# Fitting a minibinder to an archaeal TFIIS central domain-containing protein

How does a binder cover nonpolar side chains that lie among charged ones? Burying hydrocarbon is generally favorable, but stripping water from a charge is costly unless a partner replaces it. A largely helical site on the TFIIS central domain-containing protein from unclassified Candidatus Nanohaloarchaea poses this problem for a 74-residue minibinder.

Target sequence: MEDDELEKLREEKRKEIEENQESQEEQQKEMEKQVWGKAKQYMTSDAKDRLSNIKAADKRKALRVAQQIARMGETGRISKIDSSQMKNILRSIENEKQESQSDIKFRR

Starting binder: SISPEIEKLIEEEMEEDLPDYEALGLSDEQIIKGVPGVVENLRRKGYPVPDDPEALRNIAIKVLEKRKAEKAAQ

Modelled complex:
């Protein structure tokens, strides 16, 4: 009796984990698609080529760069990224990784 | 092996990308890992880059060592 109930609980949890993972994967893919599409609106052809090369070397960092570009464009801080702005974004992404580990919440 | 003309194209593409990789703090091994992307871009443009992983790696190492020497001379 208890063994049957334990096996049922494990099966239910496994199904919940699978459904959660599938939902998270779909959300991640859609988020990535939106981020790339938004970022491209604020990038020159040269900037897009540079980001594609970064993606080949480190896809995760390339996505973070794209996220920052999209954020800056959507808030009106840039209209088209230039070479100087690209460099600043790349350095900012590296610094954010260090700050994230030291995480300072901006609350009072 | 890789012809001198193709080798030069790979070197030039990598050199254009190096400041971006450096700004992101990528290691030499991450940069070398990205060389197949450079090759695919060149192949897409019609350049006949042979499939020679060791030659490609050696080209990438040469570019990285040249970059380090240039920075040391500054």
């Amino acid at each position: 009796m208890e063994d049957d109930e334990l096996e049922k609980l494990r099966e239910e949890k496994r199904k919940e984990i699978e459904e959660n993972q599938e939902s998270q994967e779909e959300q991640q893919k859609e988020m990535e698609k939106q981020v790339w599409g938004k970022a491209k609106q604020y990038m020159t052809s040269d900037a897009k080529d540079r980001l594609s090369n970064i993606k080949a070397a480190d896809k995760r960092k390339a996505l973070r760069v794209a996220q920052q570009i999209a954020r800056m464009g959507e808030t009106g801080r840039i209209s088209k990224i230039d070479s100087s702005q690209m460099k600043n974004i790349l350095r900012s992404i590296e610094n954010e990784k260090q700050e994230s580990q030291s995480d300072i919440k901006f609350r009072r | 092996s890789i012809s001198p003309e193709i080798e030069k194209l790979i070197e030039e593409e990598m050199e254009e990308d190096l400041p971006d990789y450096e700004a992101l703090g990528l290691s030499d091994e991450q940069i070398i890992k990205g060389v197949p992307g450079v090759v695919e871009n060149l192949r897409r443009k019609g350049y006949p880059v042979p499939d020679d992983p060791e030659a490609l790696r050696n080209i990438a190492i040469k570019v990285l060592e040249k970059r380090k020497a240039e920075k040391a001379a500054q």

All structures and outcomes here are computed, with no affinity measurement to back them. Each candidate makes one edit to the running best, initially the starting binder.

## The first helix and the adjoining loop

Binder Leu26, in the loop, rests against target Asp58 and Lys61. What does the larger, aromatic side chain of L26F do?

Result: The candidate ranks worse and is set aside. It cannot be placed reliably on the target, so a poor fit for the ring is only a guess.

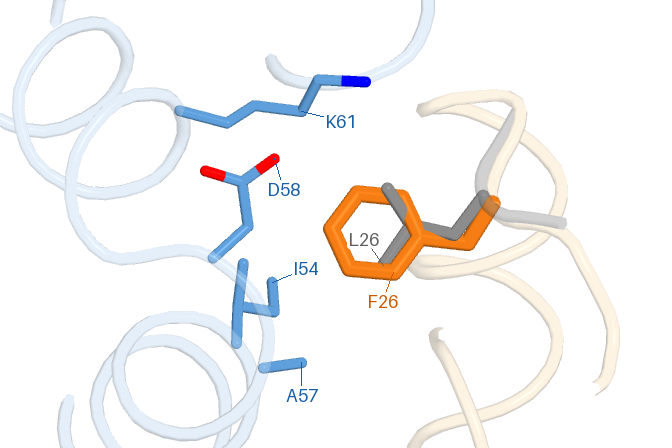
L26F near target Asp58 and Lys61, with the old side chain gray, the new one orange and target residues blue. Only one of the repeated predictions is pictured each time, with dashes for its possible hydrogen bonds; some don't hold up in repeat predictions, and the text doesn't count them.

Binder Leu24, on the first helix, contacts target Ile54, Leu90 and Ile93 and has a backbone hydrogen bond with target Lys61. How does a charge fare here, in L24E?

Result: The edit is predicted to impair binding, and Leu24 stays. No dependable binding mode emerges, probably because a carboxylate is costly to bury among nonpolar side chains.

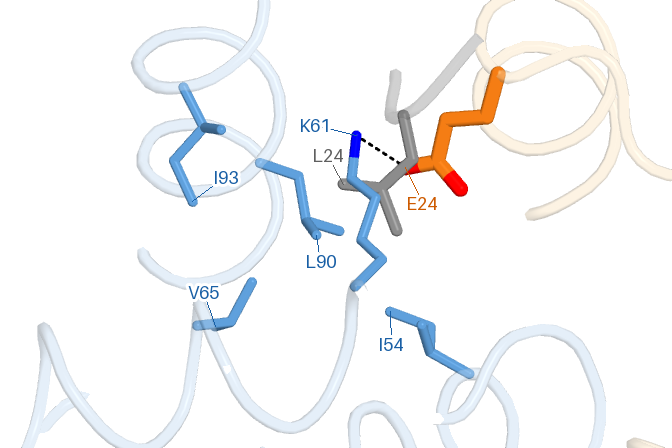
L24E with target Ile54, Lys61, Leu90 and Ile93.

A turn earlier, binder Asp20 forms a salt bridge with target Arg50 and lies against target Leu90. What happens when D20I makes it nonpolar?

Result: D20I ranks worse, with an uncertain placement, and is dropped. The lost salt bridge or isoleucine's shape could be responsible; this candidate cannot separate them.

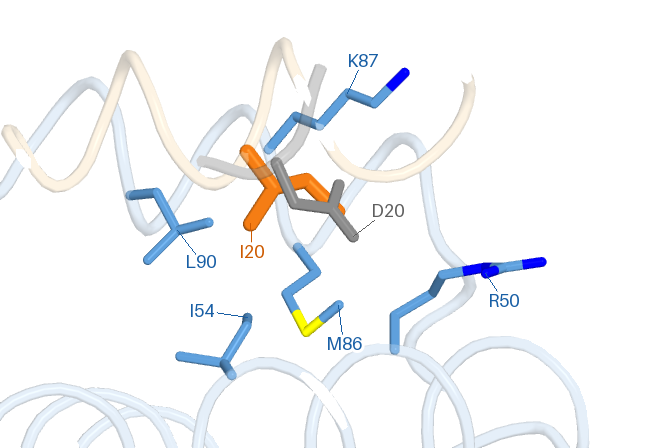
D20I with target Arg50, Ile54 and Leu90.

Binder Glu13, also on the first helix, only grazes target Asn53. Does E13I make a difference?

Result: The edit is predicted to be tolerated, with no gain, so Glu13 remains. Isoleucine also just brushes Asn53, suggesting that the position is peripheral in this design.

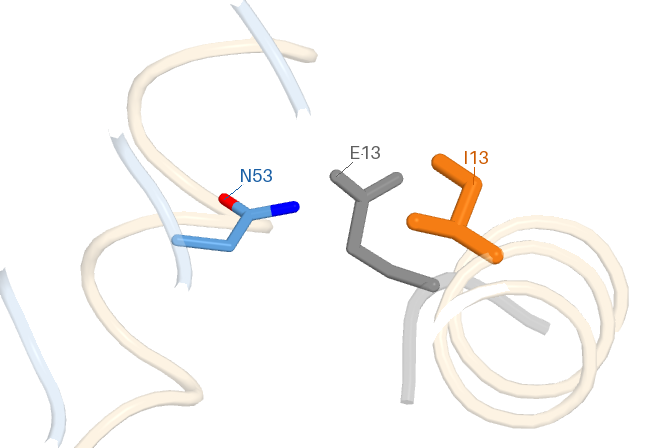
E13I beside target Asn53.

What follows if L26A shortens the binder's loop leucine, which meets target Asp58 and Lys61?

Result: Alanine is predicted to be damaging, gives no trustworthy complex and is not kept. Since larger and smaller residues both rank worse, leucine's size and shape may suit this spot.

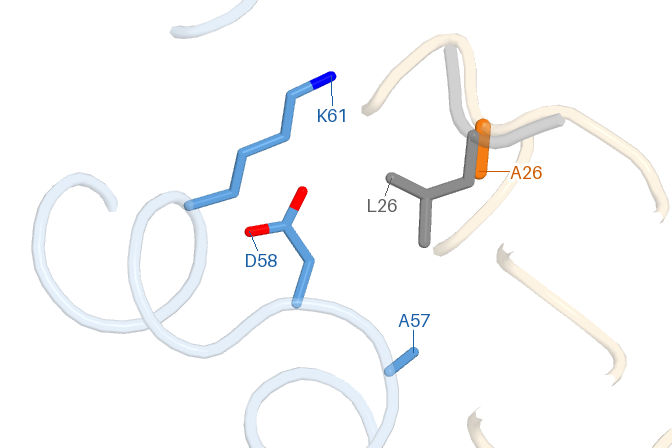
L26A, laid onto the earlier design's pose, with target Ala57, Asp58 and Lys61.

Binder Leu24 faces target Ile54, Leu90 and Ile93. How does L24F, still nonpolar but bulkier, compare?

Result: It ranks worse, leaving the running best unchanged. Its position on the target is unresolved, but the patch seems to select for shape as well as hydrophobicity.

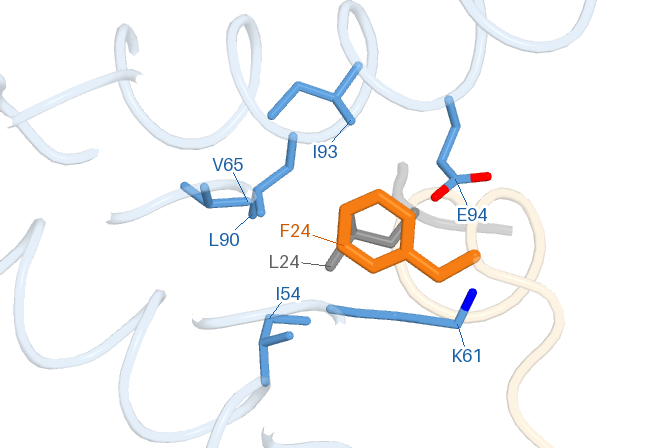
L24F among target Ile54, Val65, Leu90 and Ile93.

D20L replaces binder Asp20, the partner of target Arg50 and neighbor of target Leu90. What does leucine do there?

Result: It is predicted to improve binding greatly, and this candidate becomes the running best. Leu20 nestles against target Arg50, Ile54, Lys87 and Leu90, while binder Glu13 gains a salt bridge to Arg50. Leucine probably extends the nonpolar interface, using the hydrocarbon stems of arginine and lysine too. Isoleucine removes the same charge yet ranks worse, perhaps because branching next to the backbone suits this space, or the helix, less well.

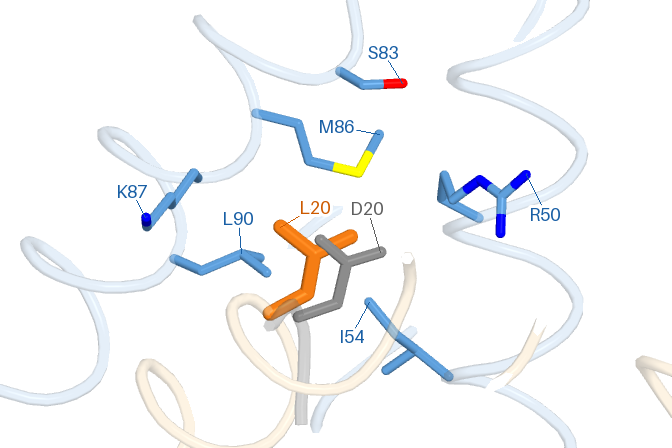
D20L with target Arg50, Ile54, Lys87 and Leu90.

## Around target Asn53 and Ile54

On the second helix, binder Asn41 lies against target Asp49 and hydrogen bonds to its backbone, as well as to target Ser52 and Asn53. What is the effect of N41A?

Result: The candidate ranks far worse and is discarded, with no credible docking. Alanine has no amide to make these hydrogen bonds, which likely help hold the second helix in register.

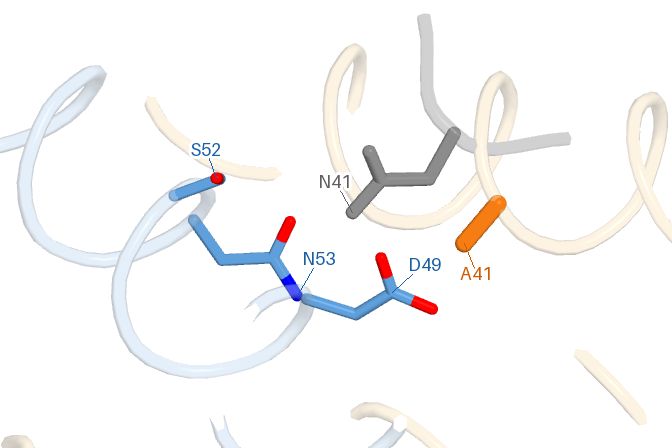
N41A with target Asp49, Ser52 and Asn53.

Binder Tyr21, on the first helix, leans on target Ile54. How does the smaller, polar ring of Y21H fare?

Result: The ranking hardly moves, and Tyr21 stays. Histidine only skims target Asn53 and Ile54, so close packing by this ring appears dispensable.

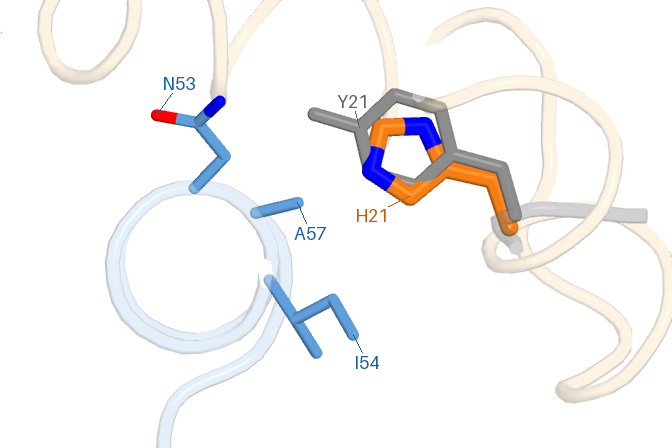
Y21H near target Asn53, Ile54 and Ala57.

Binder Leu20 sits among target Arg50, Ile54, Lys87 and Leu90. What comes of placing an aromatic ring there with L20Y?

Result: Tyrosine is predicted to be severely damaging, so Leu20 is retained. No reliable complex is found. Taken with isoleucine's outcome, this suggests a space that fits leucine closely and cannot take a long, rigid ring.

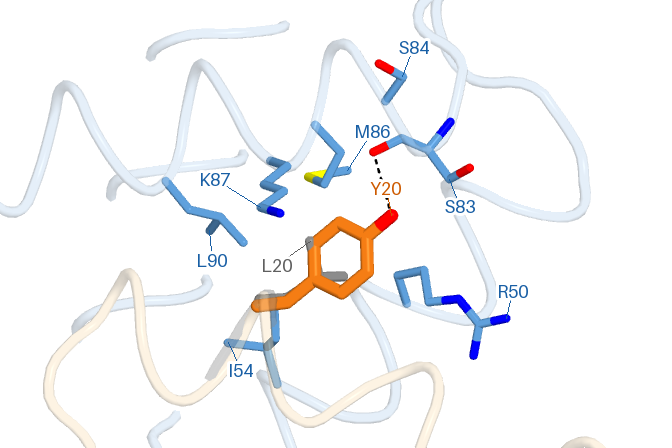
L20Y with target Arg50, Ile54, Met86, Lys87 and Leu90.

## Along target Leu90 and Arg50

Binder Ala23, on the first helix, makes only glancing contact with target Lys87, Leu90, Arg91 and Glu94. What does the longer, acidic side chain of A23E change?

Result: The edit is predicted to be advantageous and joins D20L in the running best. Glu23 lies along target Leu90 and Arg91 and forms a salt bridge with the latter; binder Leu20 also reaches target Met86. Glutamate plausibly suits this border because its stem covers nonpolar surface while its tip meets a positive charge.

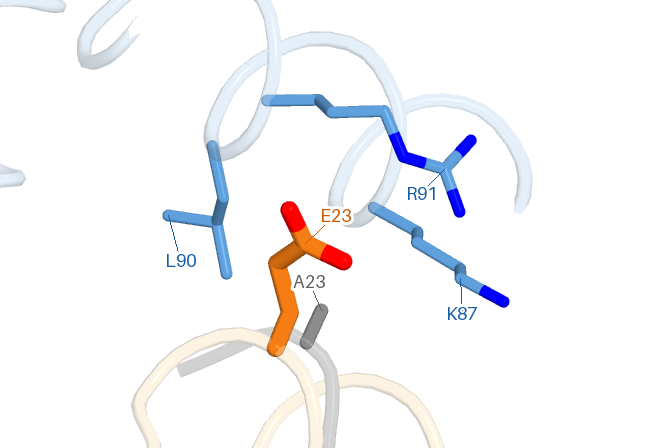
A23E with target Lys87, Leu90 and Arg91.

Binder Leu24 now touches target Ile54 and Leu90, keeping its backbone hydrogen bond with target Lys61. How does L24E fare in this background?

Result: It ranks far worse, again without a dependable placement, and is rejected. The residue favored next door at position 23 would presumably have its charge buried here.

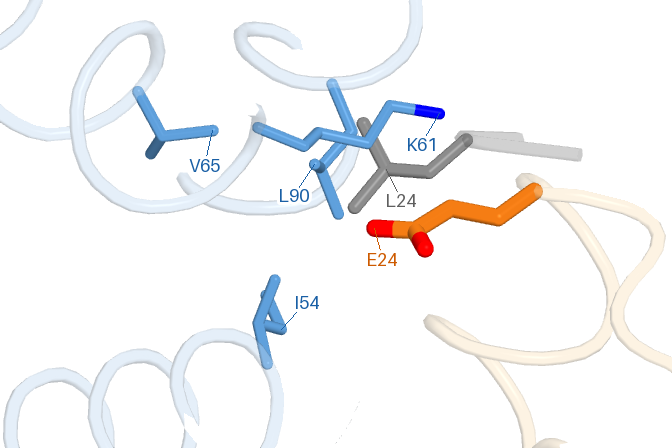
L24E with target Ile54, Lys61, Val65 and Leu90.

Binder Glu16, on the first helix, scarcely reaches target Arg50. What happens when E16I trades its charge for hydrocarbon?

Result: This candidate ranks better and becomes the running best. Ile16 settles against Arg50 and binder Pro19 gains contact with target Lys87, although a backbone hydrogen bond between binder Glu13 and Arg50 is lost. Packing against the arginine may be worth more than a loosely placed opposite charge.

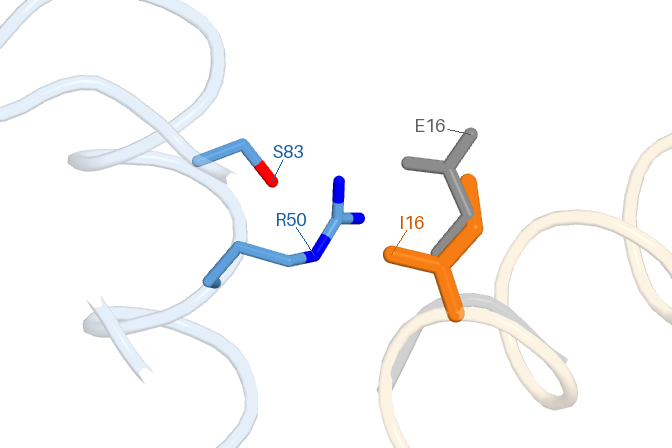
E16I beside target Arg50 and Ser83.

With binder Ile16 resting on target Arg50, what does enlarging it through I16Y do?

Result: The edit is predicted to impair binding, so Ile16 stays. Tyrosine contacts target Ser83 as well as Arg50, but binder Asp17 loses its packing against target Asn53. The ring may nudge the helix, gaining one contact at a neighbor's expense.

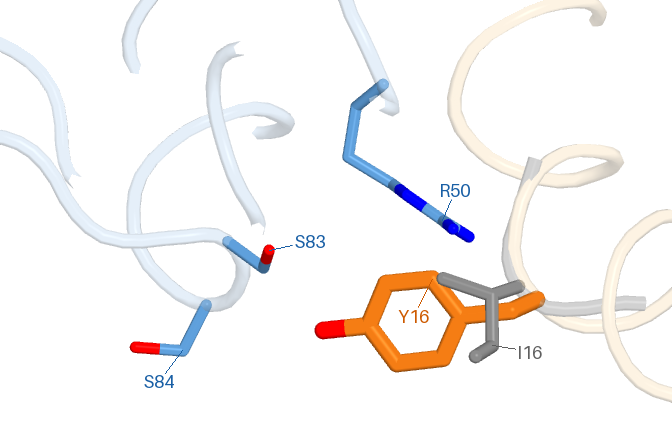
I16Y with target Arg50, Ser83 and Ser84.

## The polar rim and the second helix

Binder Gln30, on the second helix, hydrogen bonds to target Asp58. How does a positive charge, from Q30K, compare?

Result: The two rank about equally, and Gln30 is kept. Lysine lies against Asp58 and forms a salt bridge, which, if exposed to water, may be worth little more than the hydrogen bond it replaces.

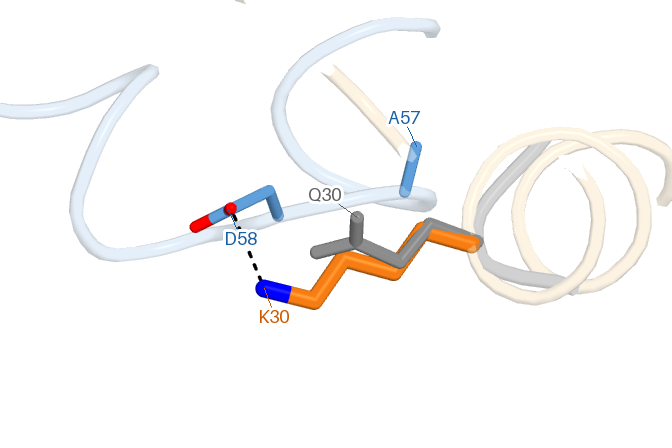
Q30K near target Ala57 and Asp58.

Binder Glu13 has a salt bridge to target Arg50 in the running best. What is the effect of E13Y?

Result: Tyrosine ranks worse and is not adopted. It makes only faint contact with Arg50, so the lost charge pair is the likely cause. That fits the tolerance of E13I, which is tested in a design lacking this bridge.

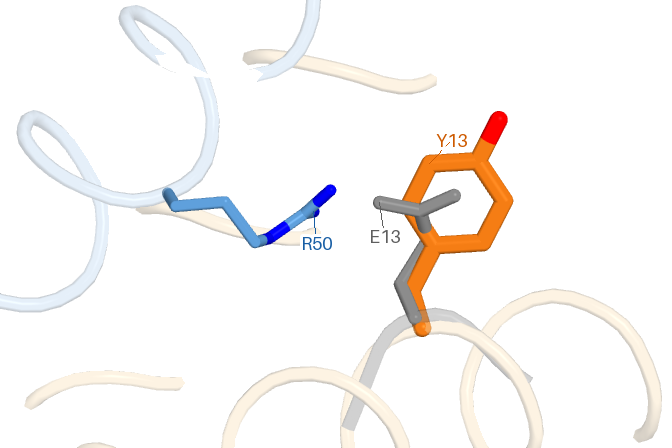
E13Y beside target Arg50.

Binder Gly34, on the second helix, lightly brushes target Asn53, Ala56 and Ala57. What happens when G34L gives it a side chain?

Result: Predicted binding is greatly impaired, and Gly34 remains. The complex is too uncertain to read, but the helices may pass too closely here to admit leucine.

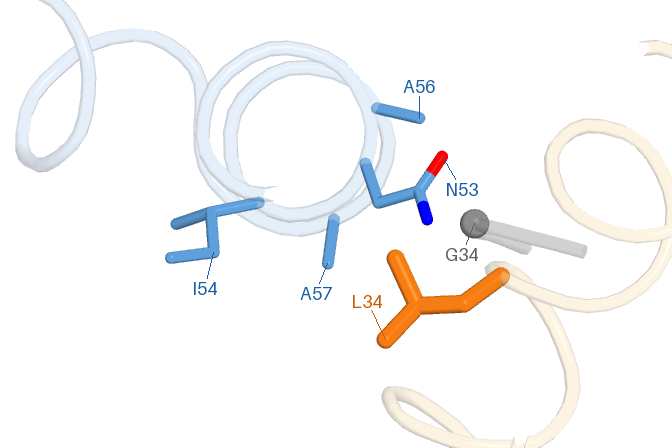
G34L with target Asn53, Ala56 and Ala57.

Farther along that helix, binder Arg44 forms a salt bridge with target Asp49. How does the uncharged R44L fare?

Result: It is predicted to be tolerated, without displacing the running best. Leu44 makes no consistent target contact, and binder Asn41 loses its packing and hydrogen bond with Asp49, while binder Val38 gains packing against target Asn53. The contacts do not clearly explain why these losses cost so little.

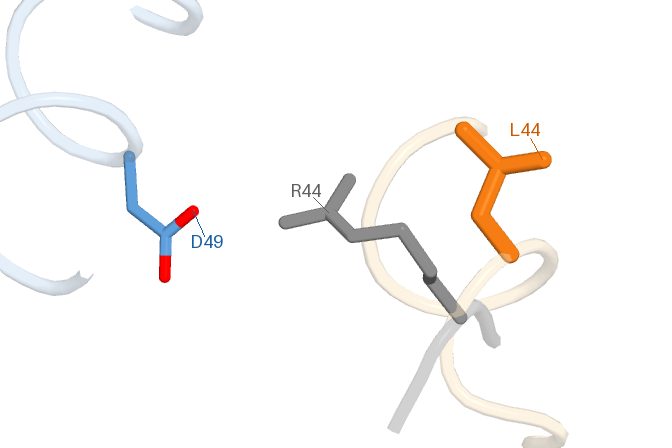
R44L beside target Asp49.

What does Q30R do in place of the hydrogen bond from binder Gln30 to target Asp58?

Result: The ranking is essentially unchanged, so Gln30 stays. Arginine touches Asp58 without forming a salt bridge. The position appears to accept several long polar side chains.

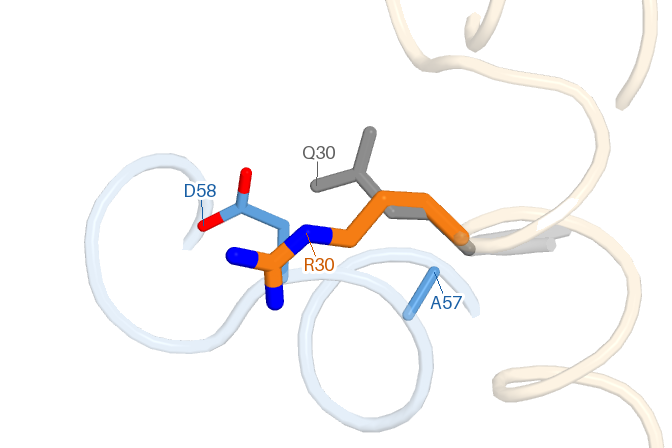
Q30R near target Ala57 and Asp58.

## The whole interface

The best design overall carries D20L, A23E and E16I. It ranks far better than the starting binder, and its interface is predicted with confidence.

Final binder: SISPEIEKLIEEEMEIDLPLYEELGLSDEQIIKGVPGVVENLRRKGYPVPDDPEALRNIAIKVLEKRKAEKAAQ

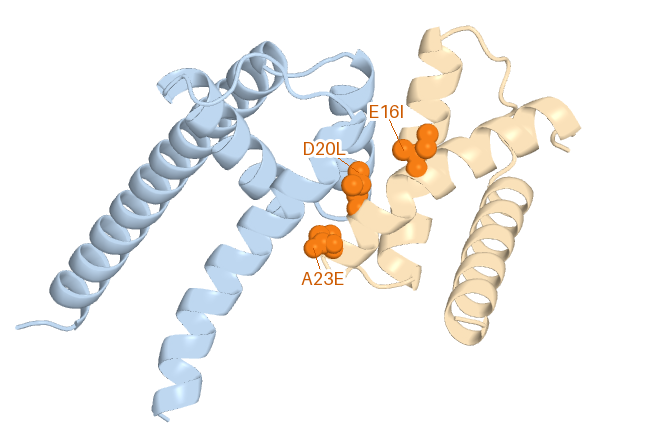
The final complex, with the target pale blue, the binder pale orange and the side chains changed by E16I, D20L and A23E as orange spheres.

The predictions favor a center of leucines at binder positions 20 and 24, covering target Ile54 and Leu90. Beside it, they favor binder Ile16 against target Arg50, whose charge is met by binder Glu13 and Asp17, and binder Glu23 paired with target Arg91. Elsewhere they favor keeping the binder's Leu26 by target Asp58, its tiny Gly34, and its Asn41 amide directed at target Ser52 and Asn53. Binder positions 21, 30 and 44 tolerate the replacements tried.

The edits to avoid, by these predictions, are aromatic rings at binder positions 13, 16, 20, 24 and 26, isoleucine at 20, a negative charge at 24, bulk at 34, and trimming 26 or 41 to alanine. This target appears to want closely fitted aliphatic side chains in the middle of the site and polar partners around its edge.